# Side-chain swaps in a minibinder against a CPXCG motif protein

The starting design was an 83-residue minibinder of three helices, the first two of which lay against its target, a CPXCG motif-containing cysteine-rich protein from Pseudomonadota. All complexes were computer models, and every binding outcome was predicted from them rather than measured.

Target sequence: MKELTEKSISCPYCGETIEVLIDSTDLDEEYIEDCQVCCKPINFLVSESIDGEITVSVYSEDDAY

Starting design: SQAEREALVRRQMEARRAAFHRLIGILVAEGEPGVREGVLMRMERERRRMLKKVGGNPRLRQLFLRHFDAARAEIERALDALQ

A model of the two together, with the target as the first chain:
Amino acid sequence: MKELTEKSISCPYCGETIEVLIDSTDLDEEYIEDCQVCCKPINFLVSESIDGEITVSVYSEDDAY
Amino acid sequence: SQAEREALVRRQMEARRAAFHRLIGILVAEGEPGVREGVLMRMERERRRMLKKVGGNPRLRQLFLRHFDAARAEIERALDALQ
């Protein structure tokens, strides 16, 4: 389990690469944090791979294609 | 290390402070009513999320709250300047 770490993600709305903080309490949780550039609400899903690597999936609420 | 975690929090807070200023500009440009309420609501949501992440580490919690309180005061002054 990794402690507080910084991860790069691409905003599903504006495409900007932003750095976000991920903590062990985020594992297996879906939550919302706003994009630091366009301010739209990004949905986050944090999981841990079998090798202990943290994977962050992001998507928009209007991800209708 | 503790110092590395503190650096991460500082960088995130700086990025988020800049983002709140951008949010103000966006909402004003769009002609949205309730800009103050909208911005402050989002700041409070971010406060709750970060406290969840750092709340178990007293030094990180104190560092975050000091920076958040300063950022909130700065954002409130910017909101006041709109009038």

The binder's first helix ran from the target's Glu3 and Glu6, past Leu21, to the loop bearing Gln36. Its second helix presented arginines and lysines to the target's Asp26, Glu29, Glu33 and Asp34. Each design below was made from, and compared with, the best one so far, called the parent sequence.

## 1. Ala19Asn and Met50Val

The binder's Ala19 rested on target Gln36, and its Met50 on target Leu21. Swapping both gave a predicted loss, and the parent sequence was kept. The design could not be placed reliably on the target, leaving no contacts to explain the result.

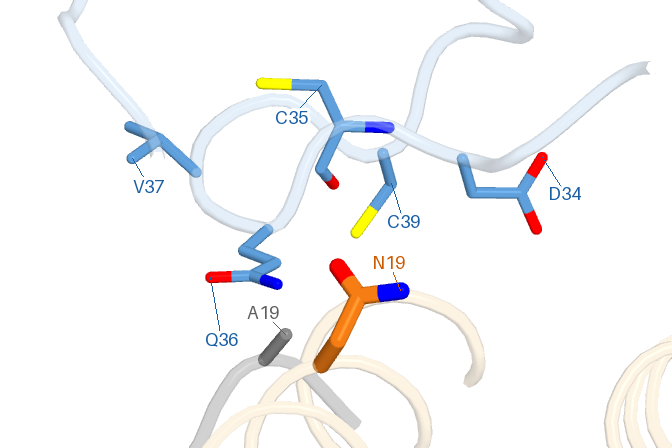
Ala19Asn near target Gln36 and Val37, with the old side chain gray, the new one orange and target residues blue. Throughout, dashed lines are the polar contacts of just the one model drawn; the discussion ignores those that don't recur across predictions.

## 2. Glu4Arg and Ala15Arg

Glu4 had no lasting contact, and Ala15 only grazed target Gln36. The swaps were predicted to improve binding, and both entered the parent sequence. Arg15 formed a salt bridge with target Glu6 and lay against Glu19 and Gln36, while Arg4 brushed target Leu4. Added positive charge probably suited this acidic surface, though neither swap was tested alone.

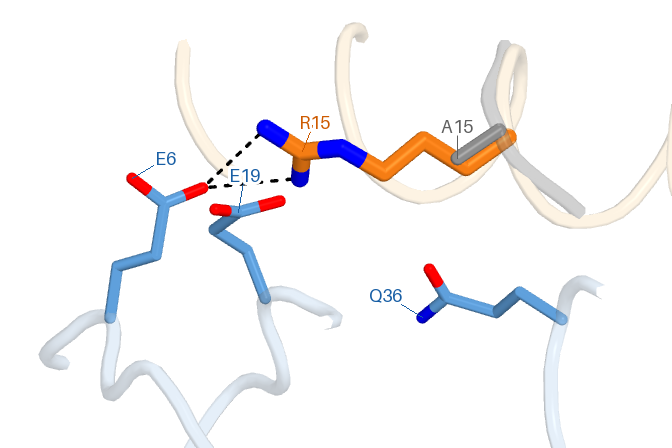
Ala15Arg with target Glu6, Glu19 and Gln36.

## 3. Arg4Ala and Arg16Tyr

Arg4 lightly touched target Leu4; Arg16 hydrogen-bonded to the backbone of target Asp34 and lay against Gln36. By the model, this design was less likely to bind, and it was dropped. Ala4 made no steady contact and Tyr16 only skimmed target Glu33, so the lost charges and hydrogen bond were plausible causes.

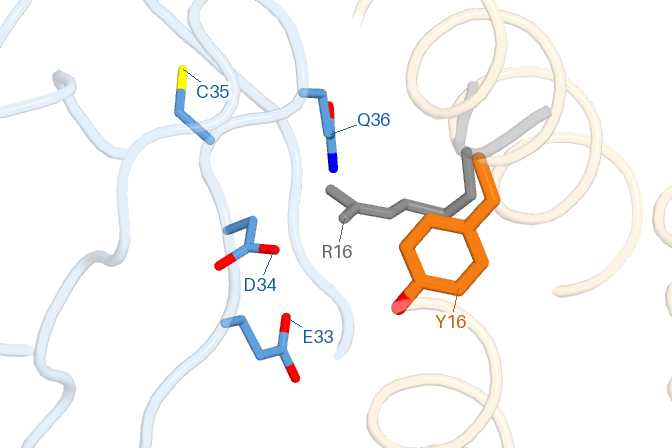
Arg16Tyr with target Glu33, Asp34 and Gln36.

## 4. Arg5Lys and Leu8Ala

Arg5 leaned on target Leu4, and Leu8 covered target Leu4, Thr5 and Glu6. The result was a predicted gain, and both swaps were carried forward.

Lys5 kept the Leu4 contact and paired with target Glu3, while Ala8 touched only Glu6. Elsewhere, the binder's Arg4 and Glu46 hydrogen-bonded to the backbones of target Glu3 and Asp34, respectively, and its Val54 met target Leu4. Less bulk may have let the start of the target chain settle closer.

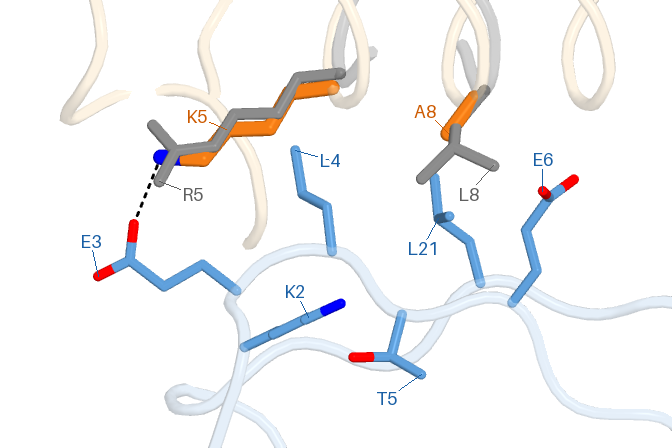
Leu8Ala and Arg5Lys with target Glu3, Leu4, Thr5 and Glu6.

## 5. Arg42His and Arg45Lys

Both arginines formed salt bridges with target Asp34, and Arg42 also bonded to the backbone of target Cys39. A large predicted loss followed, so the parent sequence stood. No dependable complex emerged. Histidine is shorter and mostly neutral, and lysine lacks arginine's broad hydrogen-bonding group, so either might have served Asp34 poorly.

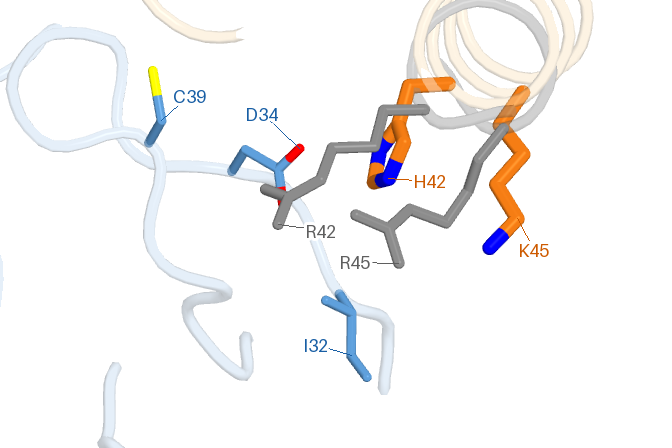
Arg42His and Arg45Lys with target Ile32, Asp34 and Cys39.

## 6. Gln12Ala and Arg16Tyr

Gln12 sat against target Leu21, and Arg16 bonded to the backbone of target Asp34. The pair was predicted to impair binding and was discarded. Ala12 scarcely reached Leu21 and Tyr16 again only grazed target Glu33, although the binder's Arg15 gained a bond to target Glu19's backbone. A second loss involving Tyr16 suggested that arginine suited this site better.

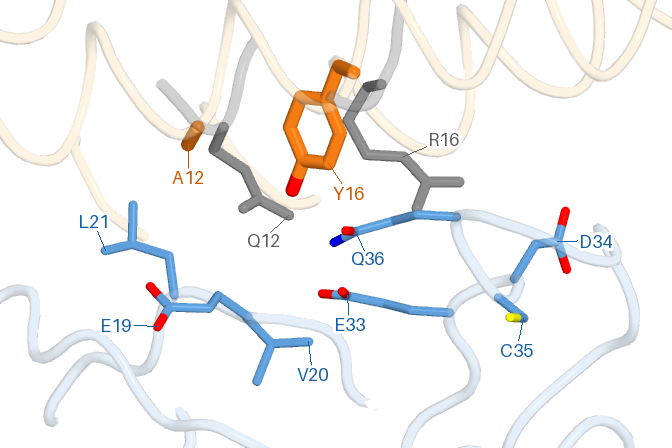
Arg16Tyr and Gln12Ala with target Leu21, Glu33 and Asp34.

## 7. Lys5Arg, Gln12Met, Ala19Ser and Lys53Ala

Lys5 engaged target Glu3 and Leu4, Gln12 target Leu21, and Ala19 target Gln36. Lys53 bridged target Asp26 and Glu33, touched Asp23 and bonded to Leu21's backbone. The model made this design far less likely to bind, and it was set aside. Its placement was uncertain; removing the well-connected Lys53 was one possible cause among the four swaps.

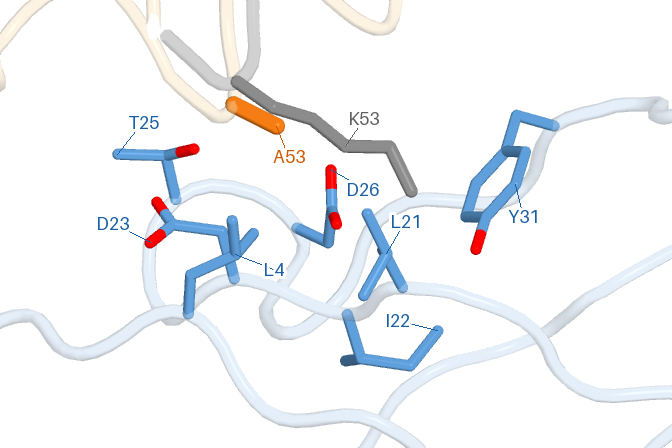
Lys53Ala with target Leu21, Asp23 and Asp26.

## 8. Gln12Val, Glu46Phe, Glu76Met and Ala78Val

Gln12 contacted target Leu21. Glu46 bonded to the backbone of target Asp34 but lay close to the negative charges of both Glu33 and Asp34. Glu76 and Ala78, on the third helix, had no stable target contact. Predicted binding improved, and all four swaps joined the parent sequence.

Val12 stayed against Leu21, while the other new side chains made no steady contact. The binder's Arg22 gained a bond to target Val37's backbone and its Arg45 reached target Ile32, though its Lys53 lost the bridge to Glu33. Relief of charge repulsion at position 46 was a reasonable explanation, but that swap was not isolated.

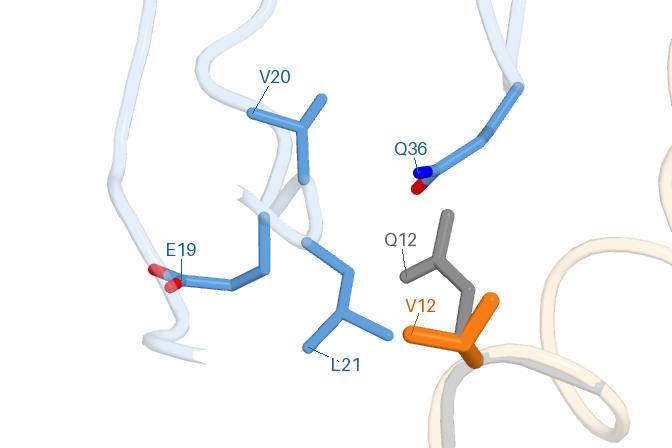
Gln12Val with target Glu19, Leu21 and Gln36.

## 9. Arg11Leu and Lys52Asn

Arg11 paired with target Glu6, and Lys52 with target Glu29. Binding was predicted to suffer greatly, and neither swap was kept. The model found no trustworthy arrangement, perhaps because neutral side chains could not replace the salt bridges on either helix.

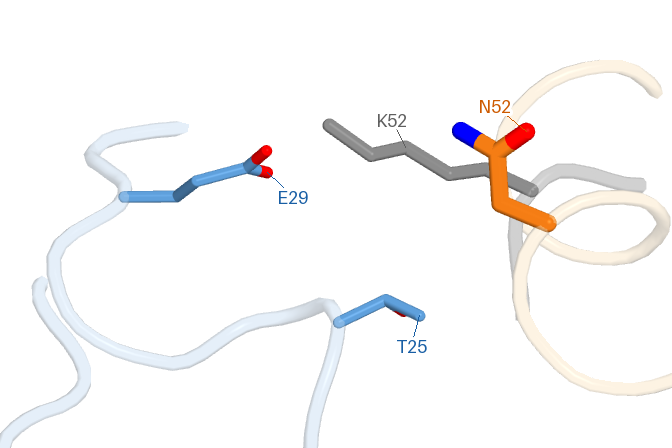
Lys52Asn with target Thr25 and Glu29.

## 10. Leu23Arg and Arg49Trp

Leu23 lay on target Cys39, while Arg49 bridged target Asp26 and Glu29 and rested on Tyr31. The design showed a steep predicted loss and was rejected. Its position on the target was unresolved. Arginine may have fitted poorly at a nonpolar contact, and tryptophan offered the acids no countercharge.

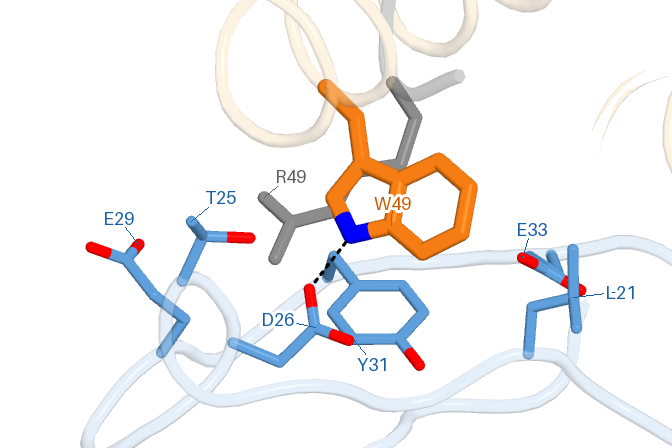
Arg49Trp with target Asp26, Glu29 and Tyr31.

## 11. Arg11Leu and Leu23Asn

Arg11 supplied a salt bridge to target Glu6, and Leu23 a nonpolar contact with target Cys39. This combination was much less likely to bind, by the model, so the parent sequence remained. No reliable complex was obtained; each swap had removed the kind of chemistry its partner probably favored.

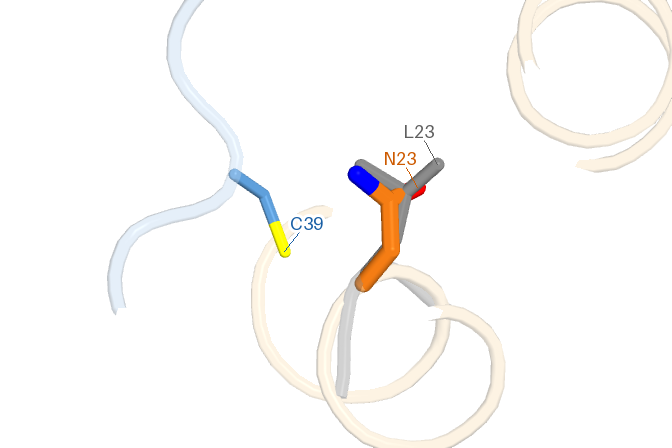
Leu23Asn with target Cys39.

## 12. Arg15Asn and Arg49Asp

Arg15 reached target Glu6, Glu19 and Gln36, and Arg49 reached target Asp26, Glu29 and Tyr31. The swaps were predicted to impair binding severely and were abandoned. The binding geometry was uncertain, but an aspartate facing Asp26 and Glu29 would be expected to repel them.

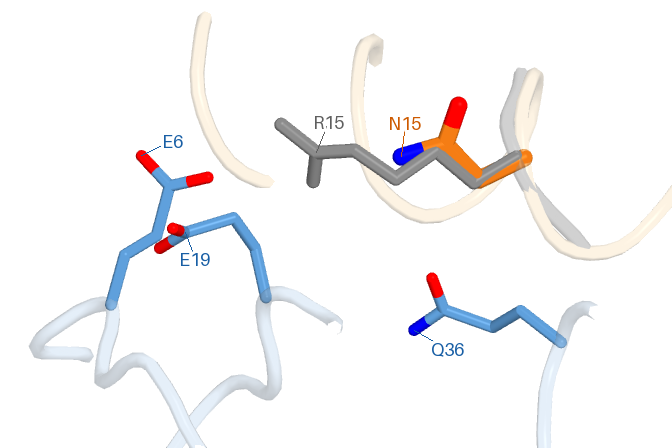
Arg15Asn, laid onto the parent sequence's pose, with target Glu6, Glu19 and Gln36.

## 13. Arg4Glu, Ala8Leu, Lys52Arg and Ala71Leu

Arg4 bonded to the backbone of target Glu3 and Leu4, Ala8 touched target Glu6, and Lys52 paired with target Glu29. Ala71 had no regular partner. The predicted loss was large, and the parent sequence was retained.

Glu4 and Leu71 made no steady contact, Arg52 kept the bridge, and Leu8 spread over target Leu4, Glu6 and Leu21. The binder's Lys5 and Val54 lost target Leu4, and its Arg16 lost a bridge to target Glu33. Charge reversal and added bulk may have displaced the start of the target chain.

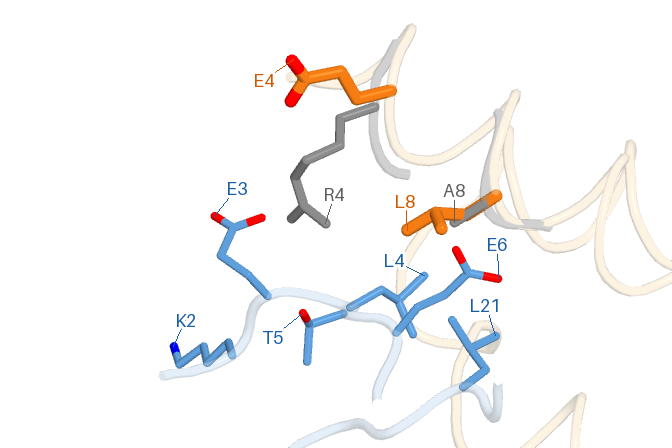
Ala8Leu and Arg4Glu with target Glu3, Leu4, Glu6 and Leu21.

## 14. Arg45Lys and Leu60Tyr

Arg45 bridged target Asp34 and lay on Ile32, whereas Leu60 just brushed target Leu4. Predicted binding fell sharply, and the design went no further.

Tyr60 settled against Leu4, but Lys45 held no lasting contact, suggesting that charge alone was insufficient there. The first helix also changed partners: Arg4 lost its backbone bonds and Arg15 its bridge to target Glu6, while Arg11 gained one to target Glu19.

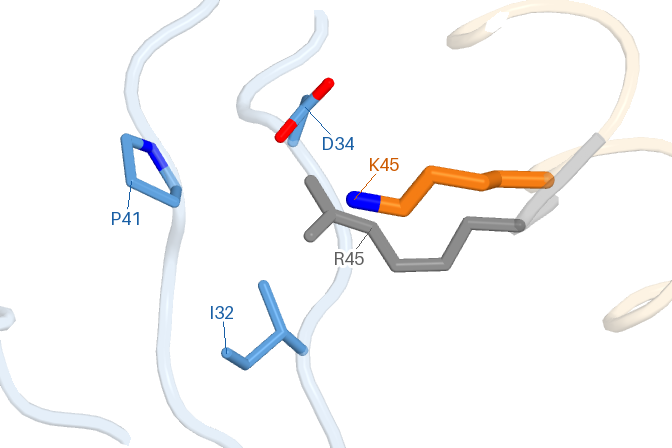
Arg45Lys with target Ile32, Asp34 and Pro41.

## 15. Arg15Glu and Val54Ile

Arg15 paired with target Glu6 and touched Glu19 and Gln36; Val54 met target Leu4. The model gave a heavy predicted loss, leaving the parent sequence unchanged. Glu15 hydrogen-bonded to Gln36 but placed a negative charge near acidic residues, probably at a cost. Ile54 lost Leu4, as did the binder's Arg4 and Lys5.

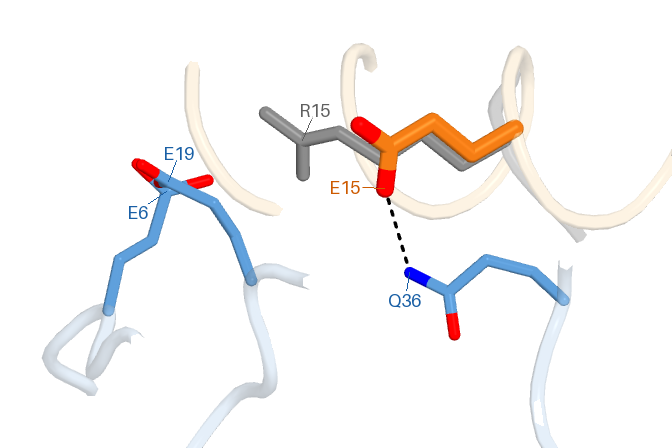
Arg15Glu with target Glu6, Glu19 and Gln36.

## 16. Lys5Arg, Ala8Val, Arg11Leu and Ala19Gln

Lys5 contacted target Glu3 and Leu4, Ala8 and Arg11 shared target Glu6, and Ala19 faced target Gln36. This design was far less likely to bind, by the model, and was not pursued. It could not be positioned with confidence. Losing Arg11's charge or crowding either alanine site might have been responsible.

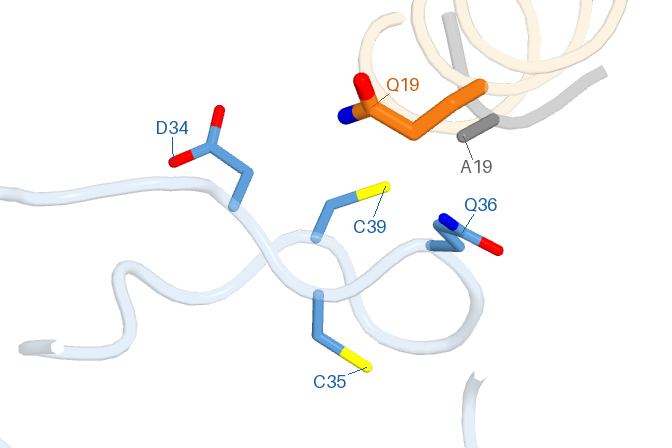
Ala19Gln with target Asp34, Cys35, Gln36 and Cys39.

## 17. Val12Gln and Arg15Pro

Val12 lay on target Leu21, and Arg15 spanned target Glu6, Glu19 and Gln36. Predicted binding was essentially unchanged, so the parent sequence stayed.

Pro15 touched only Gln36, while Gln12 kept Leu21 and hydrogen-bonded to Gln36 and Glu19's backbone. The bridge to target Glu33 passed from the binder's Arg16 to its Lys53. These new bonds may have compensated; Arg15 was evidently replaceable in this setting, even by a residue that usually strains helices.

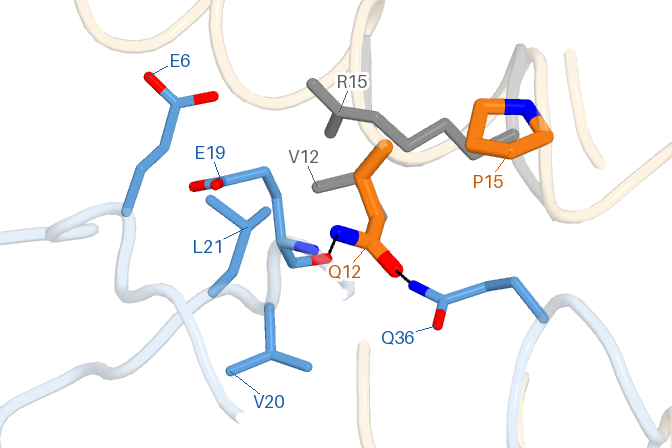
Val12Gln and Arg15Pro with target Glu6, Glu19, Leu21 and Gln36.

## 18. Lys5Asp and Arg22Ala

Lys5 paired with target Glu3 and touched Leu4. Arg22 bonded to the backbone of target Gln36 and Val37 and rested on the latter. The swaps brought a predicted loss and were not adopted. Asp5 still touched Leu4 but sat near Glu3's like charge, and Ala22 merely grazed target Cys39. Both repulsion and the missing hydrogen bonds could have contributed.

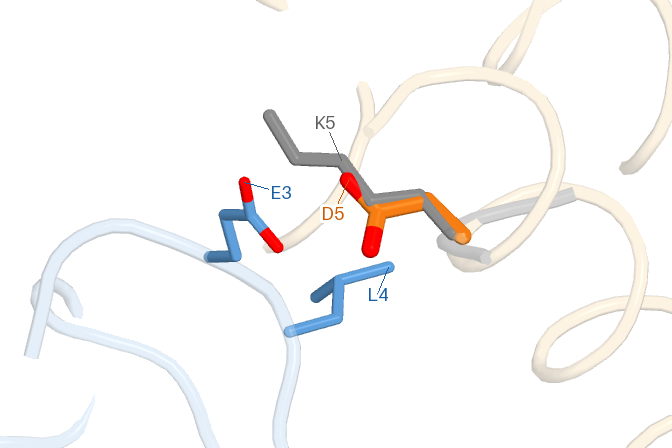
Lys5Asp with target Glu3 and Leu4.

## 19. Arg4Asp, Arg11Pro, Arg15Leu and Leu23Ala

Arg4 held the backbone of target Glu3 and Leu4, Arg11 and Arg15 both bridged target Glu6, and Leu23 covered target Cys39. Together the swaps were predicted to impair binding greatly, and none was kept. No convincing complex formed in the model, plausibly because the first helix had lost much of its positive charge and gained a proline.

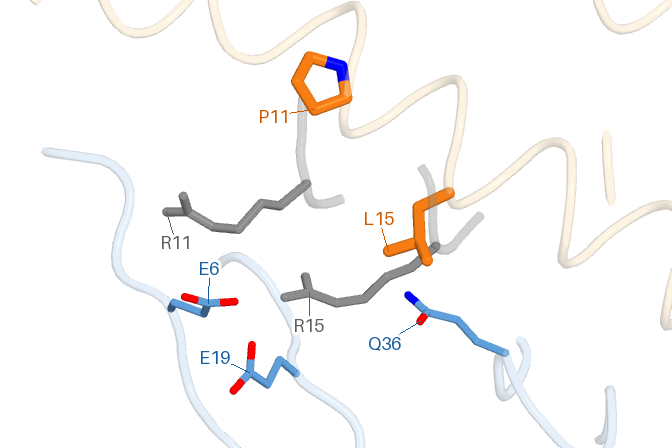
Arg15Leu and Arg11Pro with target Glu6, Glu19 and Gln36.

## The final design and what the target favors

Design 8 was the best overall, carrying Glu4Arg, Arg5Lys, Leu8Ala, Gln12Val, Ala15Arg, Glu46Phe, Glu76Met and Ala78Val. It showed a large predicted gain over the start, with a confidently modeled interface.

Final sequence: SQARKEAAVRRVMERRRAAFHRLIGILVAEGEPGVREGVLMRMERFRRRMLKKVGGNPRLRQLFLRHFDAARAEIMRVLDALQ

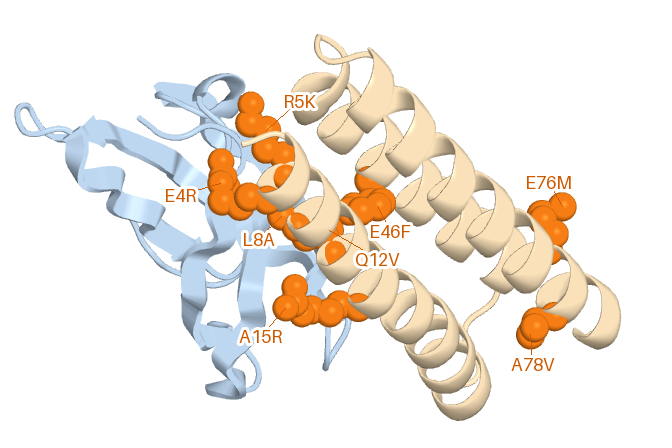
The whole final complex, with the target pale blue, the binder pale orange and side chains that differ from the start as orange spheres.

Because swaps were always made in groups, preferences at single positions remain inferences. Above all, the predictions favor long, positively charged side chains facing this acidic target. On the binder's first helix, Lys5 served target Glu3, Arg11 and the more replaceable Arg15 served Glu6, and Arg16 served Glu33, while Arg4 and Arg22 bonded to target backbone. On the second helix, Arg42 and Arg45 held target Asp34, and Arg49, Lys52 and Lys53 covered Asp26 and Glu29.

Between these charges, the predictions favor alanine at binder positions 8 and 19, valine or glutamine at 12 and methionine at 50 against target Leu21, leucine at 23 against target Cys39, and valine at 54 against target Leu4. They weigh against acidic residues at binder positions 4, 5, 15, 46 and 49, and against losing the charge at 11. Tyrosine at 16, lysine at 45, and polar or smaller residues at 23 likewise appeared only in designs with predicted losses.